A cysteine, set beside a serine in a glycine-rich loop, marks this site on the probable chemoreceptor glutamine deamidase CheD from Methanomicrobiaceae. The surrounding surface is mostly loops too, bearing methionines, isoleucines and phenylalanines.

The target sequence: MDKKNTSGSQGSNVGIGDFKTGNTQISSIGLGSCVAFILYDRKQKTGGLAHVMLPESNGRSERPAKFADTAVPHLIHEMEKSGSSRQNLSAYLVGGASMFQQFKGNLDIGKRNVIALKHCLDEHHIYLESEDIGGTSGRSVLFYPEDGGKICIRRADGKCYDL

The starting design, a helical minibinder of 84 residues: NKEKIKKIVKRFFKELDDLKDDEEEDLLITFYQLLEEYHFEFKKFSKAEKQEAIKLFYKELKERGYSEEEIKILLDMLKNVLNN

In silico complex, binder last:
Amino acid sequence: MDKKNTSGSQGSNVGIGDFKTGNTQISSIGLGSCVAFILYDRKQKTGGLAHVMLPESNGRSERPAKFADTAVPHLIHEMEKSGSSRQNLSAYLVGGASMFQQFKGNLDIGKRNVIALKHCLDEHHIYLESEDIGGTSGRSVLFYPEDGGKICIRRADGKCYDL
Amino acid sequence: NKEKIKKIVKRFFKELDDLKDDEEEDLLITFYQLLEEYHFEFKKFSKAEKQEAIKLFYKELKERGYSEEEIKILLDMLKNVLNN
Repeated sequence: MDKKNTSGSQGSNVGIGDFKTGNTQISSIGLGSCVAFILYDRKQKTGGLAHVMLPESNGRSERPAKFADTAVPHLIHEMEKSGSSRQNLSAYLVGGASMFQQFKGNLDIGKRNVIALKHCLDEHHIYLESEDIGGTSGRSVLFYPEDGGKICIRRADGKCYDL
Repeated sequence: NKEKIKKIVKRFFKELDDLKDDEEEDLLITFYQLLEEYHFEFKKFSKAEKQEAIKLFYKELKERGYSEEEIKILLDMLKNVLNN
């Protein structure tokens, strides 16, 4: 995805339906009903983040990180390509809020995304270490594989904390 | 300033175009989820900036050929997000 890496930090943000793996900071800004699905390998000090938008791909394969059911196996595979063993991976989920429930199109997509991700993690035997999901406040997440896998959360209501 | 608002709206619609999978059902869902993602920026808008954003959203939707009925629905979503 990156055309050129001159500083190493400009391409750290993961947009809707995208993913990134590596050993440097990875972020996902403005999570509403989307979920940041994070994997961390403590031994390799590497991680991955997928910005999941919808629970089910329904056979679509072009953007595997966009859907919970494809994002989980895809990100695991990407971590394994970098040398991880899936037994060493810990998962984290951030997001899945219902920010504007008064809209007619509000189908509680956040809850559905979380349920689908948890189901897929269980199917693939990936340990879910921690989560910050649901509610009505949007979140942004900064993930630091190089700093022990630290996950910092910024909420739309102004609260900031580590997961 | 109007140039800041124009830049934000253009970025929104670039992302919308990139994310659309299904024209009718995915449009409403995709538009809503992008509004959620952009709420951090929208919260900072003044009243005048909100009015400018509504005008620019209308222009972008019209240029993409959406019906007046579709535009009304989408702008009602935007106005609700801008005011909350």

The binder lays its second helix across the site, while its fourth helix meets the target's Phe100, Gln102 and Phe103. Each mutant is compared with the parent, meaning the best design so far. Every structure and outcome here reflects how a computational model sees the interface, and none comes from an experiment.

## Valine 81 to tyrosine

What happens when V81Y puts an aromatic ring near the end of the binder's fourth helix? The mutant is predicted to bind worse, so valine stays.

Val81 rests against the target's Phe100, and tyrosine reaches no additional partner. Elsewhere, the binder's Tyr32 and Asn80 lose their hydrogen bonds to the target, and its Phe40 leaves the target's Gly138. The larger ring may nudge the interface out of position.

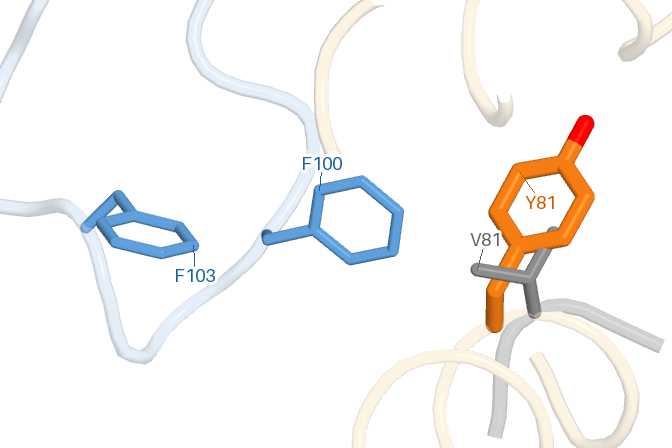
V81Y beside the target's Phe100 and Phe103, with the old side chain in gray, the new one in orange and target residues in blue. Dashes in these pictures mark polar contacts in a single prediction; the text follows the consensus of the predictions, so the two can differ.

## Glutamate 36 to glycine

How does the second helix fare when E36G removes a side chain altogether? It comes out far behind in the prediction.

In the parent, Glu36 lies against the target's Gly32, Met99 and Phe100 and hydrogen-bonds to both the backbone and the side chain of Ser33. With glycine, the binder can no longer be placed reliably. Losing those bonds is a likely cause, though glycine's flexibility may also weaken the helix.

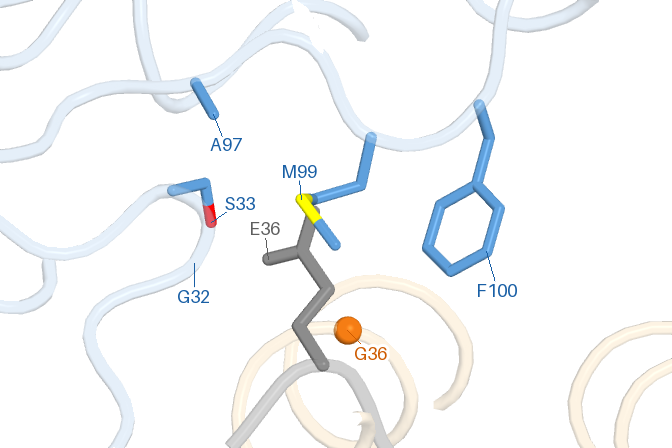
E36G among the target's Gly32, Ser33, Met99 and Phe100.

## Asparagine 80 to isoleucine

What does N80I do by trading an amide for a hydrocarbon on the fourth helix? It is predicted to boost binding, and this mutant becomes the parent.

Asn80 touches the target's Gln102 and Phe103, making a hydrogen bond to the former. Isoleucine keeps both neighbors without the bond. Meanwhile the binder's Tyr32 gains the target's Leu107 and loses its bond to the Phe100 backbone, and the binder's Glu37 slips off the target's Gly30. A nonpolar surface probably suits Phe103 well enough to outweigh these losses.

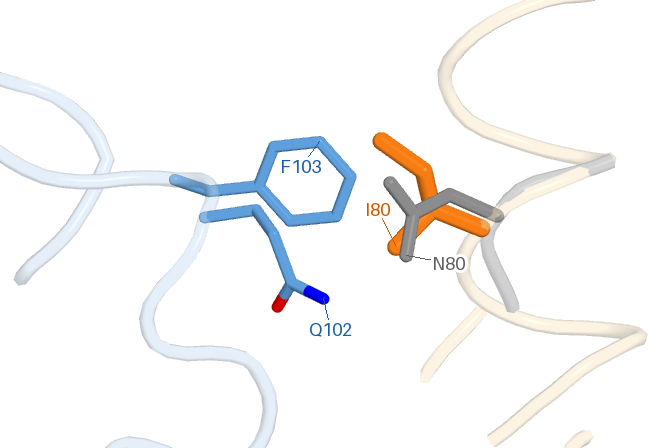
N80I next to the target's Gln102 and Phe103.

## Tyrosine 32 to glutamine

Suppose Y32Q replaces a ring on the second helix with a flexible amide: what follows? The mutant underperforms in silico and is set aside.

Tyr32 nestles among the target's Phe100, Phe103 and Leu107. Glutamine holds the last two and adds a hydrogen bond to the Leu107 backbone, but lets go of Phe100. The binder's Val81 picks up Phe103, while its Glu36 loses packing against the target's Ser33. The cost may lie in how this particular parent resettles, as much as in the missing ring.

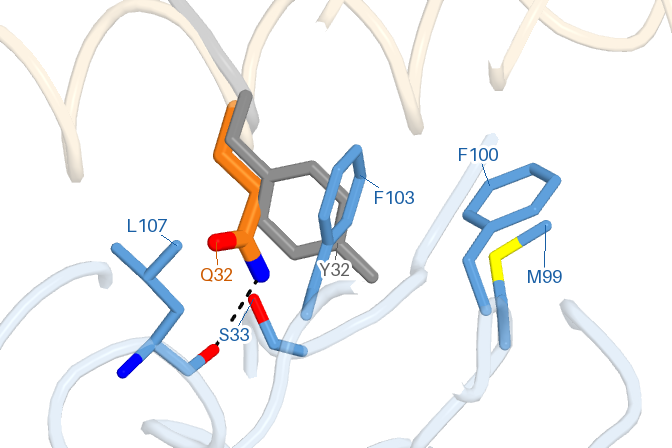
Y32Q with the target's Ser33, Phe100, Phe103 and Leu107.

## Glutamate 36 to leucine

What is the effect of E36L, which keeps similar bulk but removes the charge? It is computed to be strongly unfavorable.

Glutamate's contacts with the target's Gly32, Ser33, Met99 and Phe100 give way to a complex with no dependable arrangement. Leucine forms helices readily, so backbone flexibility cannot explain both this result and glycine's. What both lack is the carboxylate, which suggests that the hydrogen bonds to Ser33 anchor the binder.

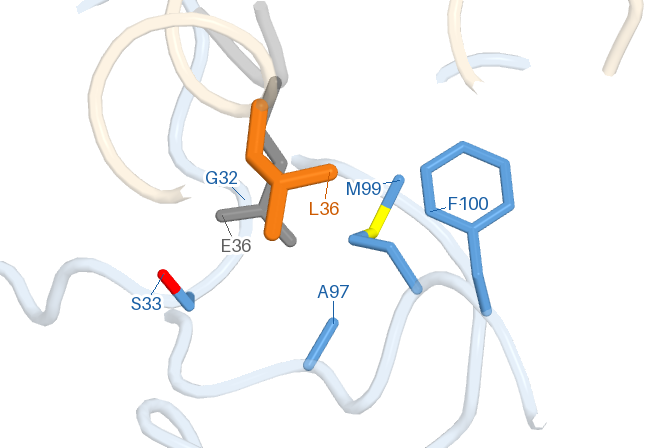
E36L facing the target's Gly32, Ser33, Met99 and Phe100.

## Glutamate 37 to aspartate

One position along, how does E37D fare with the same charge on a shorter chain? It is predicted to bind much worse, and the parent stands.

Glu37 touches the target's Ile16, and aspartate touches both Ile16 and Gly30, so the contacts do not explain the drop. Aspartate is a poorer helix former, and it may hold its charge where water cannot easily reach. A substitution that looks conservative can still have a large effect.

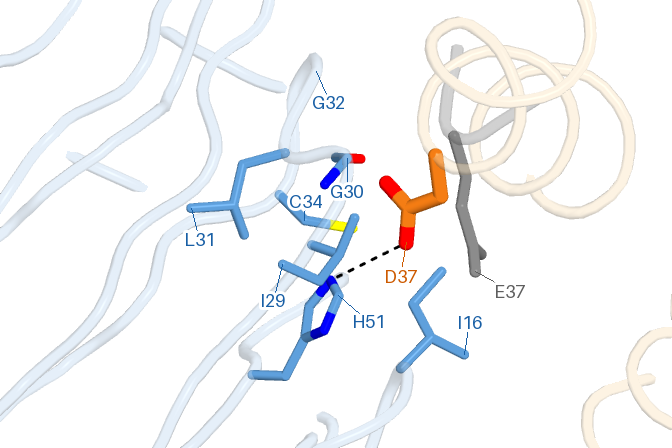
E37D near the target's Ile16, Ile29, Gly30 and His51.

## Glutamate 24 to tyrosine

What comes of E24Y, an exchange of acid for ring early in the second helix? The mutant underperforms badly in silico.

Glu24 only grazes the target's Arg60, and tyrosine finds no lasting partner. The binder's Tyr32 also loses the target's Leu107. Such small changes hardly account for so large a penalty, although the negative charge may matter near that arginine, since electrostatic attraction needs no close contact.

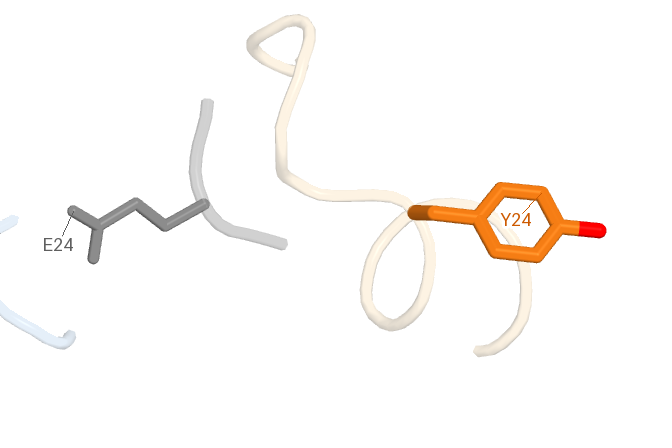
E24Y, with the old binder laid onto the new pose and no target residue near enough to draw.

## Methionine 77 to glutamate

How does the fourth helix respond when M77E introduces a charge? The substitution is predicted to diminish binding, so methionine remains.

Both side chains lie against the target's Phe103, but an aromatic ring offers a carboxylate little in return for the water it displaces. That mismatch is the probable cost. A new salt bridge elsewhere, from the binder's Asp21 to the target's Lys66, does not make up for it.

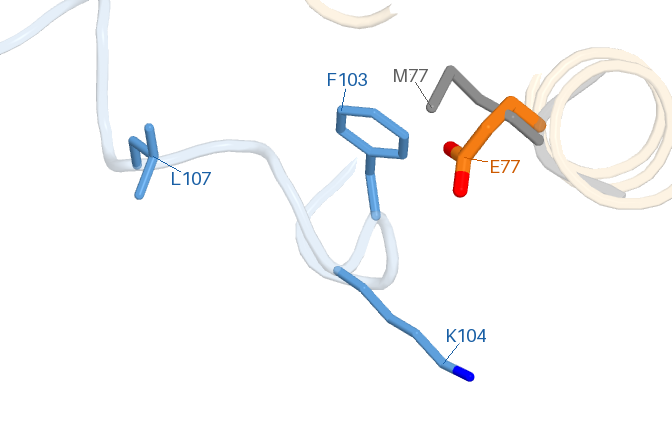
M77E beside the target's Phe103, Lys104 and Leu107.

## Glutamate 37 to tyrosine

What if E37Y gives position 37 a large, neutral ring? This mutant comes out ahead in the prediction and takes over as parent, carrying Ile80 with it.

Where glutamate reaches only the target's Ile16, tyrosine spreads across the target's Ile16, Ile29, Gly30 and His51 and hydrogen-bonds to Asn13. The binder's Asp21 also pairs with the target's Lys66. The patch seems to prefer a broad, uncharged surface, which neither acid provides.

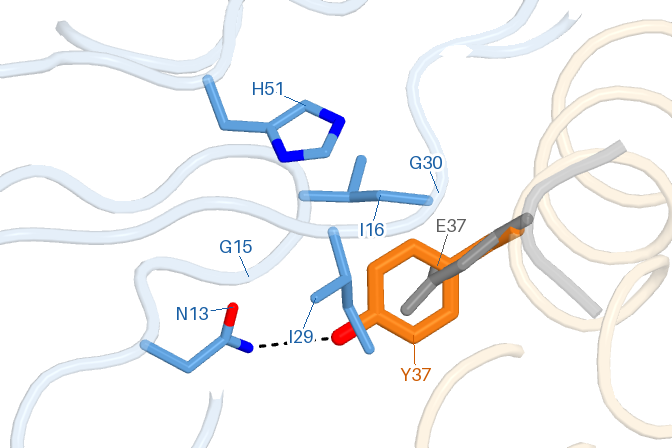
E37Y among the target's Asn13, Ile16, Ile29, Gly30 and His51.

## Glutamine 33 to isoleucine

Where does Q33I lead, with a branched hydrocarbon in the middle of the second helix? It is computed to be favorable and joins Tyr37 and Ile80 in the parent.

The binder's Gln33 contacts the target's Cys34 and Met53, with hydrogen bonds to the target's Ser33 and the Met53 backbone. Isoleucine keeps only the packing against Met53, and the salt bridge from the binder's Asp21 disappears. A buried amide must first shed water, so its bonds may be worth less here than a compact nonpolar contact.

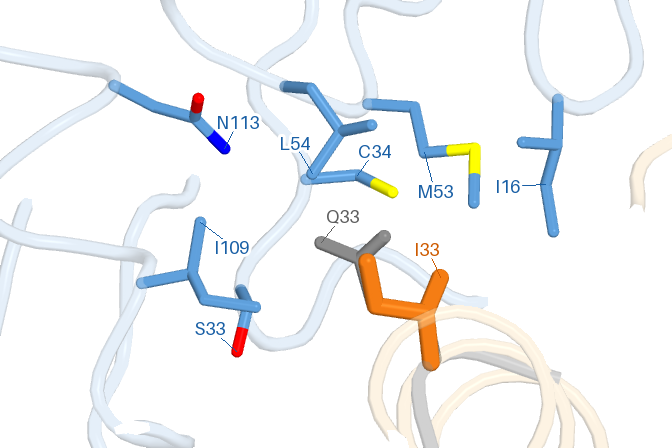
Q33I with the target's Ser33, Cys34, Met53 and Ile109.

## Tyrosine 32 to phenylalanine

What changes when Y32F removes just a hydroxyl? The mutant comes out about level in the prediction, and the parent keeps tyrosine.

Phenylalanine meets the target's Phe100, Phe103 and Leu107 just as tyrosine does. The hydroxyl makes no hydrogen bond to the target in this parent, which is probably why it is dispensable.

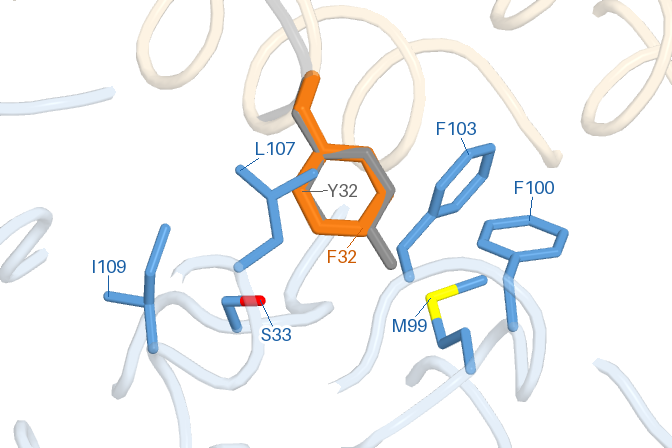
Y32F against the target's Phe100, Phe103 and Leu107.

## Leucine 28 to tyrosine

How about L28Y, a larger side chain one turn earlier on that helix? It is predicted to bind about as well as the parent and is not adopted.

Leucine and tyrosine each merely brush the target's Leu107. The position appears too peripheral for the added bulk to find a use.

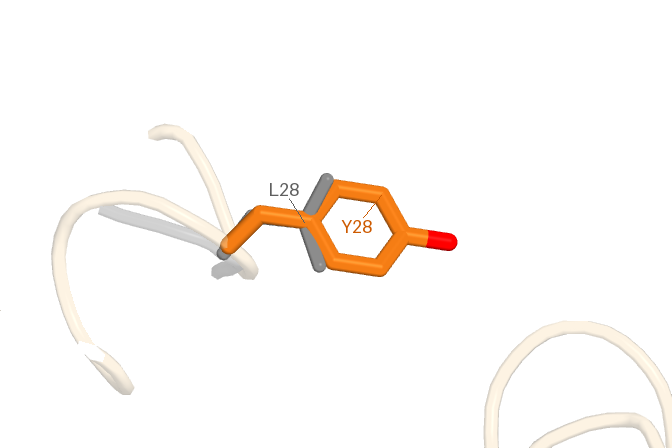
L28Y on the binder, with no target residue close enough to show.

## Threonine 30 to methionine

What does T30M bring, with a long, flexible chain in place of a short, branched one? It comes out behind in the prediction, so threonine stays.

Either residue leans on the target's Met53, and the contacts leave the difference unexplained. Methionine may give up more freedom of motion on binding without gaining another partner.

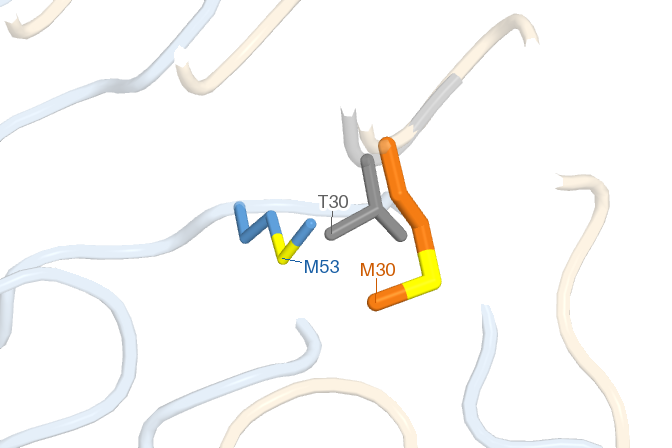
T30M next to the target's Met53.

## Tyrosine 32 to glutamine, revisited

How does Y32Q behave now that the parent carries Ile33 and Tyr37? This time it is computed to be roughly neutral, and tyrosine is retained.

Glutamine keeps the target's Phe103, loses Phe100 and Leu107, and hydrogen-bonds to the target's Ser33. The binder's Ile33 and Ile80 gain the target's Ile16 and Phe100, respectively. These additions may offset the lost ring, and Ser33 may be more available with the binder's Gln33 gone. The effect of a substitution can depend on its neighbors.

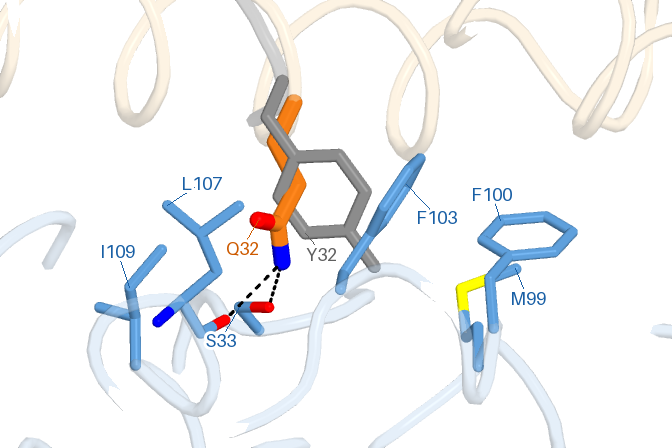
Y32Q near the target's Ser33, Phe100, Phe103 and Leu107.

## Asparagine 84 to glutamine

What happens at the binder's C-terminus when N84Q lengthens the amide side chain? The mutant performs much like the parent in silico, so asparagine remains.

Both residues touch the target's Phe100. A chain end probably has enough freedom to absorb the extra methylene.

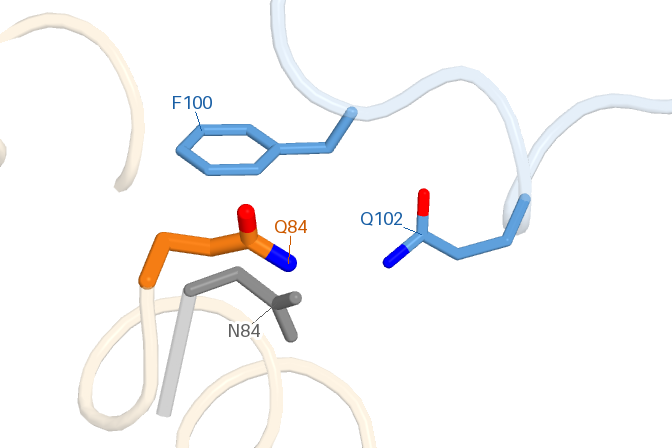
N84Q beside the target's Phe100 and Gln102.

## Tyrosine 32 to isoleucine

What results when Y32I swaps the ring for a smaller aliphatic group? Predicted binding is essentially unchanged, and the parent stays as it is.

Isoleucine holds the target's Phe103 and Leu107 but not Phe100. Elsewhere the binder's Ile29 gains the target's Leu54, and its Asp21 meets the target's Arg60 and forms a salt bridge with Lys66. In this parent, small adjustments seem able to compensate for quite different side chains at position 32.

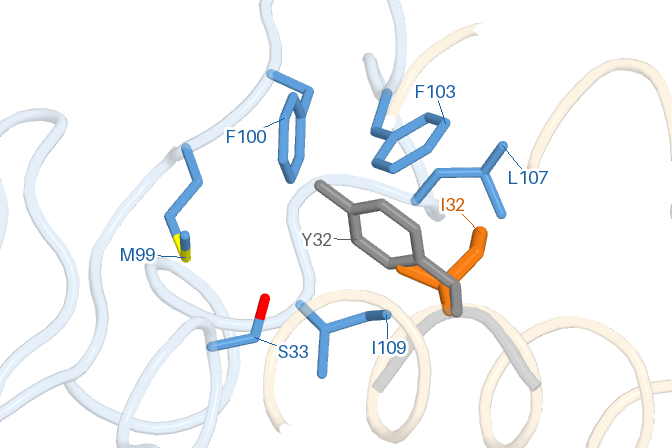
Y32I among the target's Phe100, Phe103 and Leu107.

## Isoleucine 33 to methionine

How does I33M compare, still nonpolar but longer and unbranched? It is predicted to diminish binding, and isoleucine is kept.

Ile33 touches only the target's Met53, whereas methionine also reaches the target's Ser33, Cys34 and Ile109. Wider contact is therefore no guide here. Glutamine and methionine are both long and flexible, and both trail isoleucine, suggesting that a compact shape fits this spot better.

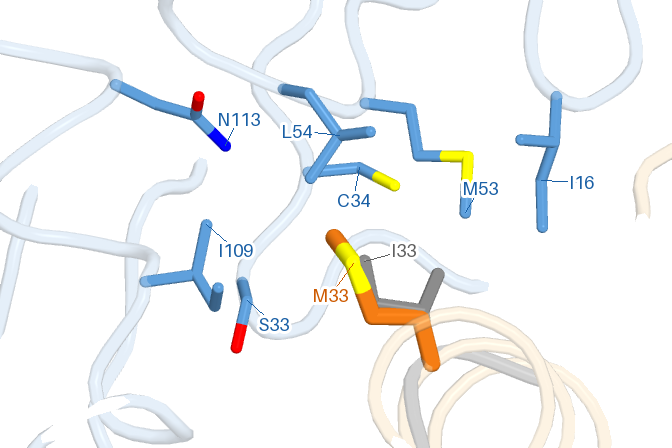
I33M with the target's Ser33, Cys34, Met53 and Ile109.

## The resulting design

The best design combines Q33I/E37Y/N80I. It is predicted to bind far better than the starting design, and its interface is modelled with confidence.

Its sequence: NKEKIKKIVKRFFKELDDLKDDEEEDLLITFYILLEYYHFEFKKFSKAEKQEAIKLFYKELKERGYSEEEIKILLDMLKIVLNN

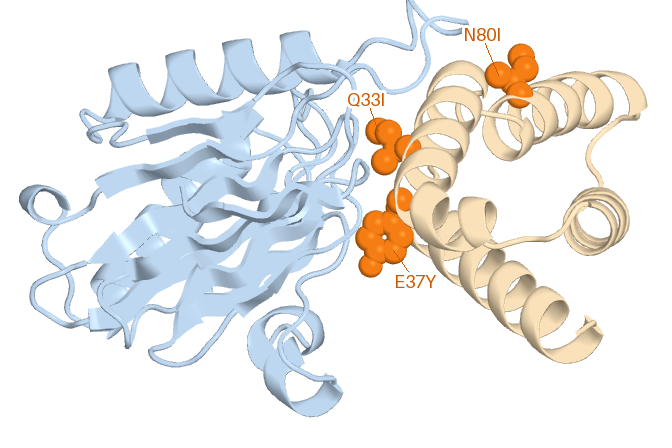
The whole final complex, with the target in pale blue, the binder in pale orange and the side chains of Q33I/E37Y/N80I as orange spheres.

So what does this CheD want from a binder? Above all, the predictions favor a glutamate at binder position 36, hydrogen-bonded to the target's Ser33. Around it they favor largely nonpolar packing: a compact isoleucine at 33 against the target's Met53, a tyrosine at 37 over the target's Ile16, Ile29, Gly30 and His51, and methionine at 77 and isoleucine at 80 against the target's Phe103. Binder positions 28 and 84 tolerate the substitutions tried, as does 32 once Ile33 and Tyr37 are present.

The predictions weigh most heavily against removing the binder's carboxylate at 36, placing aspartate at 37 or replacing Glu24 with tyrosine. They also disfavor an acid at 77 and the larger side chains tried at 30, 33 and 81, where threonine, isoleucine and valine are the preferred choices.